Designing a minibinder against a Micrococcales response regulator

The site on this target, a response regulator from Micrococcales, poses a mixed chemical problem. A binder has to cover helical surface made of glycines and aliphatic side chains while accommodating the acidic and basic residues around it.

Target sequence, possibly one domain of the protein: MIRMLLADDHEGIRLGVRALVDAEPDLELVGMATTGEDAVQLAGTEDPDVVLIDLSMPGRGGLWALAEIRRARPWTRLVVLTSDGRAATLRAAVAAGADRCVRKDEEVEELLLAVRGAAPTPR

Starting binder, 89 residues: MTPEELDLDAVLEKAKSLNEKDRAKELIGIMMDIRKAPEEFFGILDEIEEFLNRAEKALPGDSAVFQFMFFNRNMRRLERIAKARKAAA

All structures and binding effects here are computed, not measured. Each variant is made from, and compared with, the best design so far, called the reference.

R35A edits the binder's second helix, where the arginine forms a salt bridge with target D22 but also lies against the like-charged target R18. With R35A, predicted binding comes out much stronger than for the starting design. The alanine only grazes target L15. Relief of charge repulsion probably outweighs the lost salt bridge, and this variant becomes the reference.

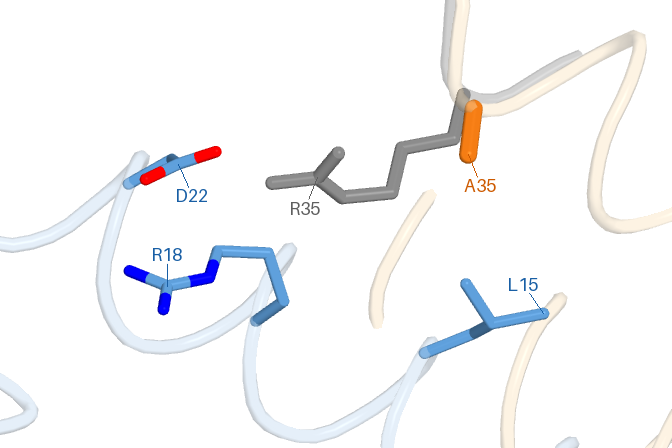
R35A beside target L15, R18 and D22, with the old side chain in gray, the new one in orange and target residues in blue. Each close-up shows one of several predicted models, with close polar atoms joined by dashes; the text follows the consensus of the predictions, so the two can differ.

F66S, in the binder's fifth helix, removes a ring that rests on target S83, K104 and D105. The variant is predicted to roughly match the reference. The serine makes no lasting contact, while binder F70 picks up target L111. The ring at 66 seems dispensable despite its contacts, and the reference stays.

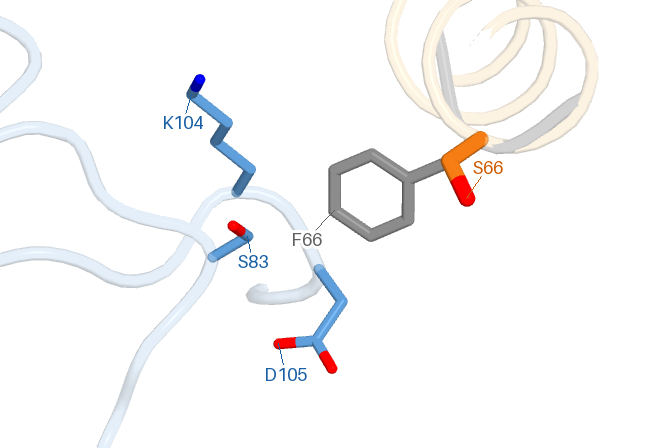
F66S with target S83, K104 and D105.

M32R+A82R replaces a second-helix methionine that brushes target E11 and L15, and a fifth-helix alanine with no steady contact. Carrying both edits, the modelled complex appears more stable than the reference. Binder R32 lies against target E11 and forms a salt bridge with it, whereas R82 only just reaches target D22. The salt bridge is a plausible contributor, but neither edit is tested alone. Both join R35A in the reference.

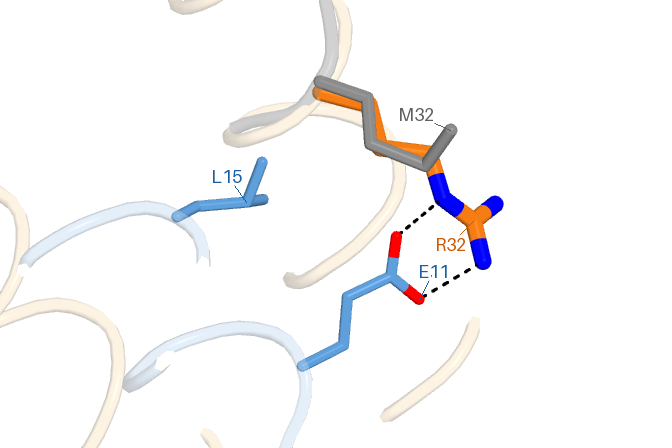
M32R with target E11 and L15.

F70V shrinks a fifth-helix residue seated among target I13, G16, V17, L81 and K104. Its computed effect on binding is strongly negative. Valine keeps only I13 and K104, and nearby contacts shift: binder R73 moves its hydrogen bond from the backbone of target K104 to that of D105, and binder L78 leaves target D22 and A23. New contacts from binder N74 and R77 apparently do not compensate. Valine is probably too short to fill this hydrophobic patch, so F70 is kept.

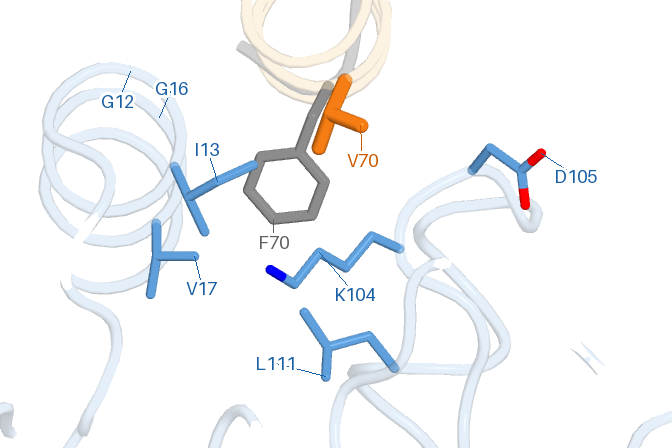
F70V among target I13, G16, V17, K104 and their neighbors.

R82M+R85V removes two arginines late in the fifth helix. R82 skims target D22, and R85 donates a hydrogen bond to the backbone of target A23. Per the model, binding moves sharply downward from the reference. The variant cannot be placed on the target with confidence, so its contacts are unknown. Losing the hydrogen bond may matter, but the two effects cannot be separated, and neither edit is kept.

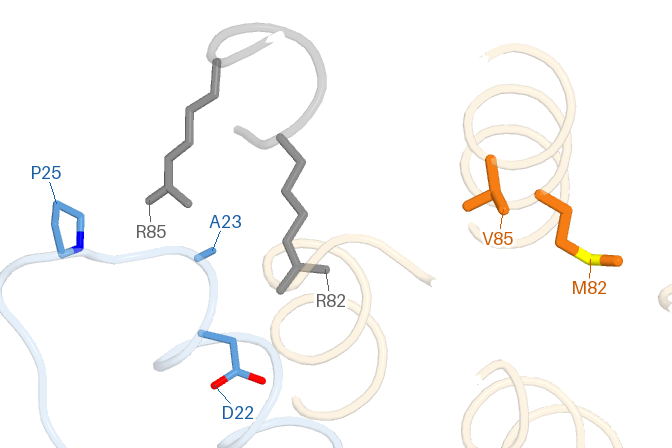
R82M+R85V laid onto the reference pose, with target D22, A23 and P25.

M75F puts a ring in place of a fifth-helix methionine that has only marginal contact with target A19. The expected effect is that binding gets neither much stronger nor much weaker. Phenylalanine touches A19 just as lightly, which suggests that extra bulk finds little to bury here. The reference is unchanged.

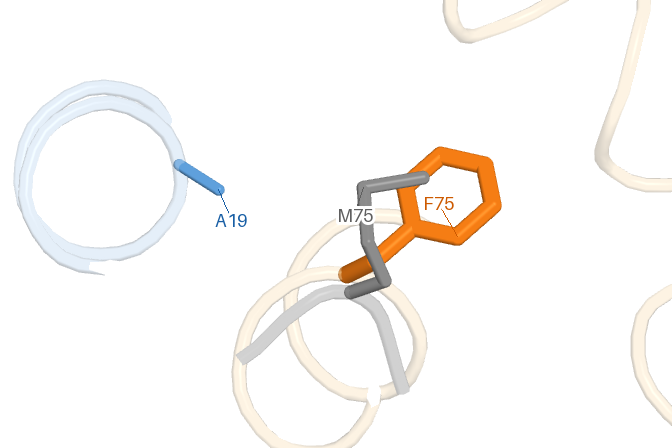
M75F with target A19.

I30V+N74S changes a second-helix isoleucine without steady target contact and a fifth-helix asparagine lying on target G16 and L20. With this pair, predicted binding comes out about equal to the reference. Serine keeps both contacts and adds a hydrogen bond to the G16 backbone. Binder R73 and R77 gain contacts with target E106 and L20, while binder F71 and L78 lose theirs with target G16 and D22. Gains and losses may cancel, and the pair is not carried forward.

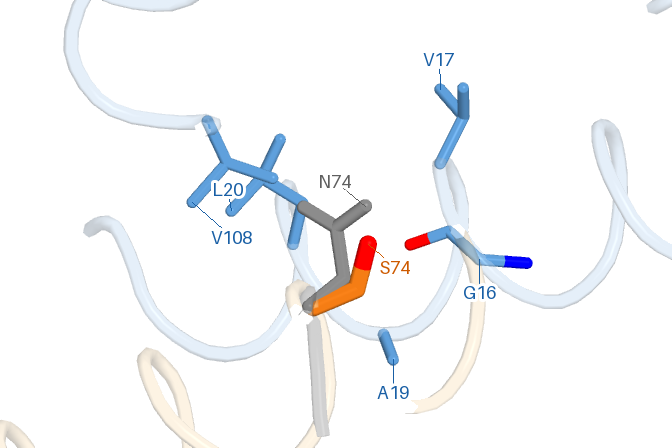
N74S with target G16, V17, A19, L20 and V108.

Q67L replaces a fifth-helix glutamine that sits against target H10, G12 and I13 and hydrogen-bonds to the G12 backbone. The variant is predicted to underperform the reference by a wide margin. Leucine still meets H10 and I13 but loses G12, and binder F70 slips off target K104. A glycine leaves its backbone accessible to a polar partner, a role that leucine cannot fill. That likely explains the drop, and Q67 stays.

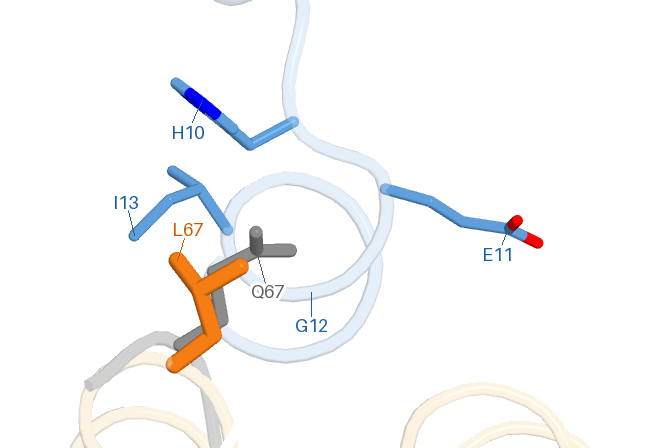
Q67L with target H10, E11, G12 and I13.

N74I returns to the asparagine over target G16 and L20. Carrying this edit, the modelled complex appears far less stable than the reference, and no reliable pose emerges. Since serine is tolerated here alongside I30V, the position may need a compact polar residue, with a branched hydrocarbon fitting poorly so close to the target helix. The edit is dropped.

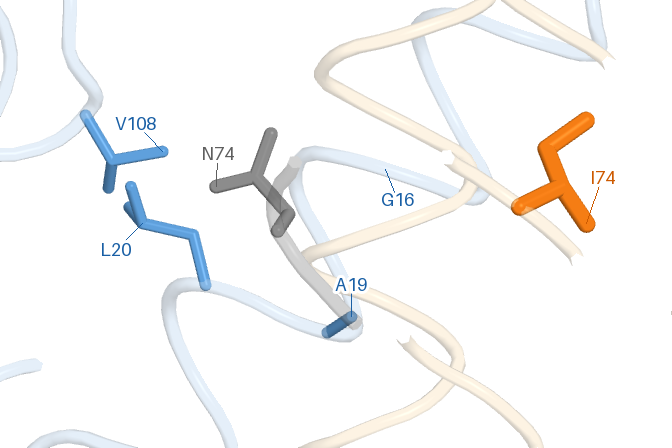
N74I laid onto the reference pose, with target G16, A19, L20 and V108.

F70E+R73Y alters the ring on the target's hydrophobic patch and a fifth-helix arginine that bonds to the backbone of target K104 and leans on D105. The computed effect on binding is strongly negative. The binder's placement is too uncertain to yield new contacts. Burying a carboxylate on nonpolar surface should be costly, and F70V already argues for the ring, but losing R73 may contribute too. Neither edit is retained.

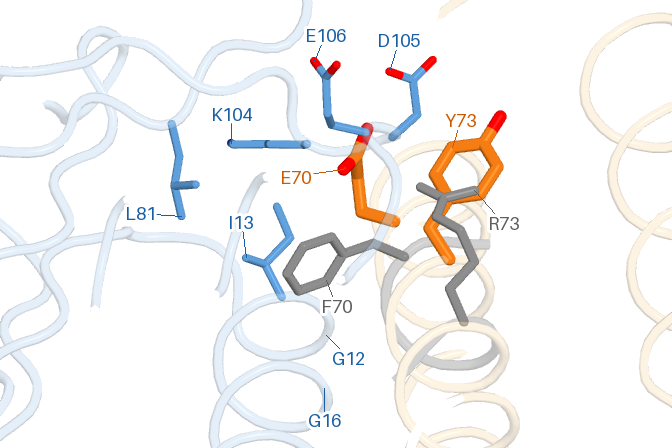
F70E+R73Y with target I13, G16, L81, K104, D105 and nearby residues.

R80M takes the charge from a fifth-helix residue that, in the reference, is only faintly in touch with target E109. Per the model, binding moves neither up nor down to any real degree. Methionine finds no steady partner, so the arginine probably contributes little. The reference stands.

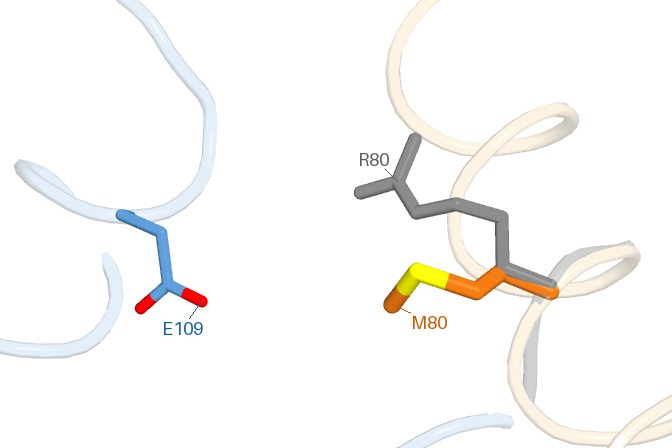
R80M with target E109.

F66K substitutes lysine for the ring on target S83, K104 and D105. The expected effect is that binding stays about as strong as for the reference, which is kept. Lysine merely brushes S83. Together with F66S, this suggests a peripheral position that accepts quite different side chains.

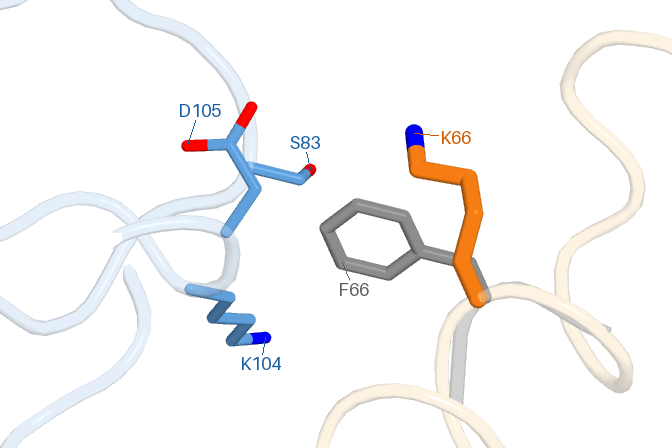
F66K with target S83, K104 and D105.

M31F enlarges the second-helix residue covering target G12. With M31F, predicted binding comes out much weaker than for the reference. The ring keeps G12 and adds target L15, but binder F71 loses its contact with target G16. A rigid ring may crowd neighboring side chains where flexible methionine fits, so M31 is retained.

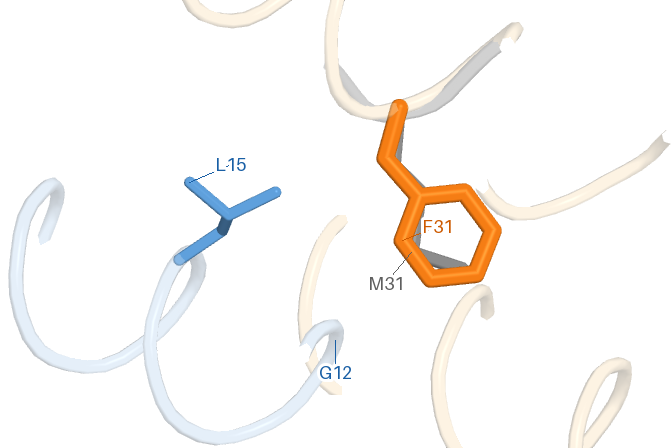
M31F with target G12 and L15.

L78P replaces a fifth-helix leucine resting on target D22 and A23. In the prediction, the variant falls far short of the reference and is set aside. Proline holds only A23, and binder R77 loses target V108. Proline lacks the backbone hydrogen that a helix needs, so it probably distorts the main binding helix as well as covering less surface.

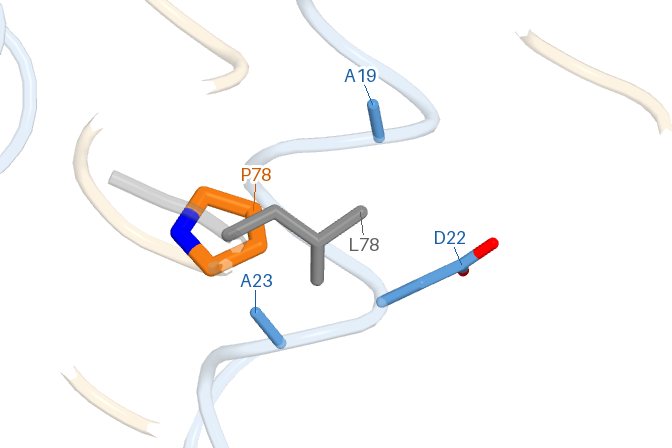
L78P with target A19, D22 and A23.

I81L exchanges the fifth-helix isoleucine on target A23 for its isomer. Carrying I81L, the modelled complex appears less stable than the reference. Leucine also lies on A23, so the contacts do not explain the difference. I81 stays.

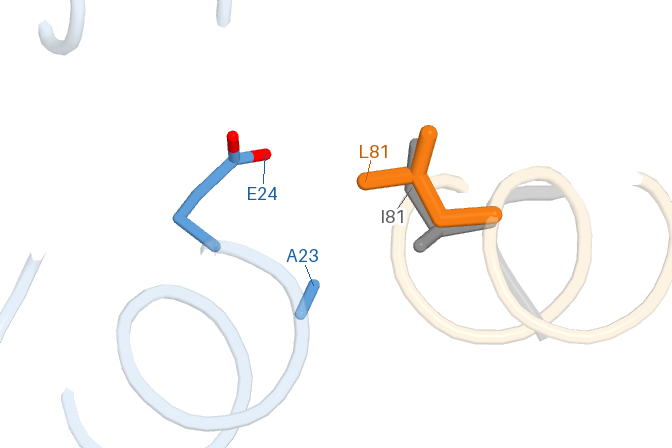
I81L with target A23 and E24.

S63A+R85V edits both ends of the fifth helix's binding face, where S63 grazes target H10 and R85 bonds to the backbone of target A23. The computed effect on binding is strongly negative, with no dependable pose, and the pair is dropped. R85V is shared with R82M+R85V, which fares similarly. That makes it the natural suspect, although no variant isolates it.

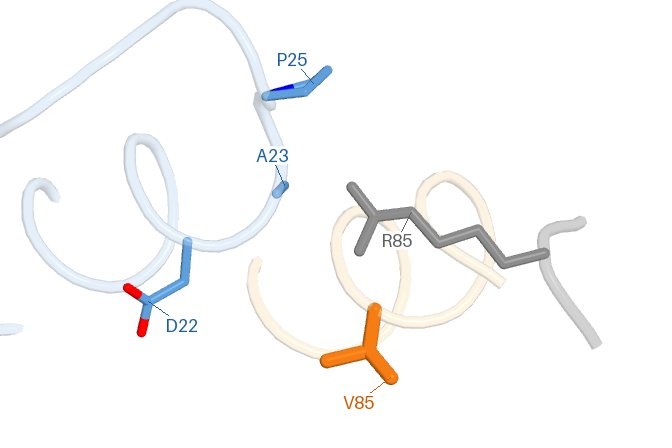
R85V laid onto the reference pose, with target D22, A23 and P25.

The best design overall carries M32R+R35A+A82R. It is predicted to bind much better than the start, with a confidently modelled interface.

Final sequence: MTPEELDLDAVLEKAKSLNEKDRAKELIGIMRDIAKAPEEFFGILDEIEEFLNRAEKALPGDSAVFQFMFFNRNMRRLERIRKARKAAA

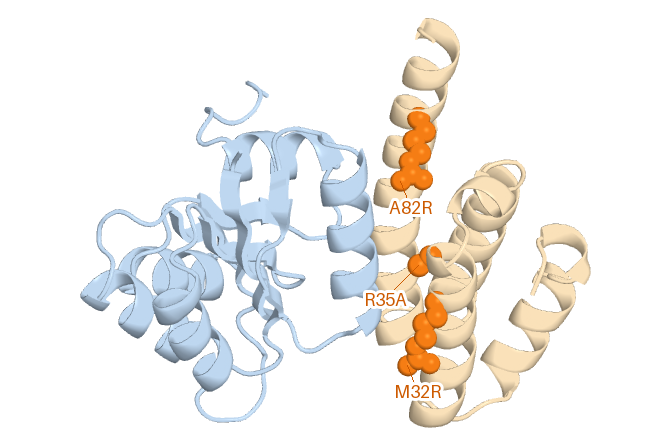
The final complex, with the target in pale blue, the binder in pale orange and side chains that differ from the start as orange spheres.

The predictions favor an interface carried by the binder's fifth helix. It wants a large aromatic at 70 against target I13, G16, V17 and L81, a glutamine at 67 for the backbone of target G12, and a compact polar residue at 74. Near target A23, they favor keeping binder L78, I81 and probably R85. Binder F71, R73 and R77 also line the interface, but none is edited alone.

On the second helix, the predictions favor methionine over phenylalanine at 31 and alanine at 35, which avoids a positive charge beside target R18. Arginine at 32, facing target E11, is favored in combination with binder R82. Binder positions 66, 75 and 80 appear to have room for variation. The changes to avoid are a smaller or probably a charged residue at 70, aliphatic replacements at 67 and 74, and proline within the binding helix.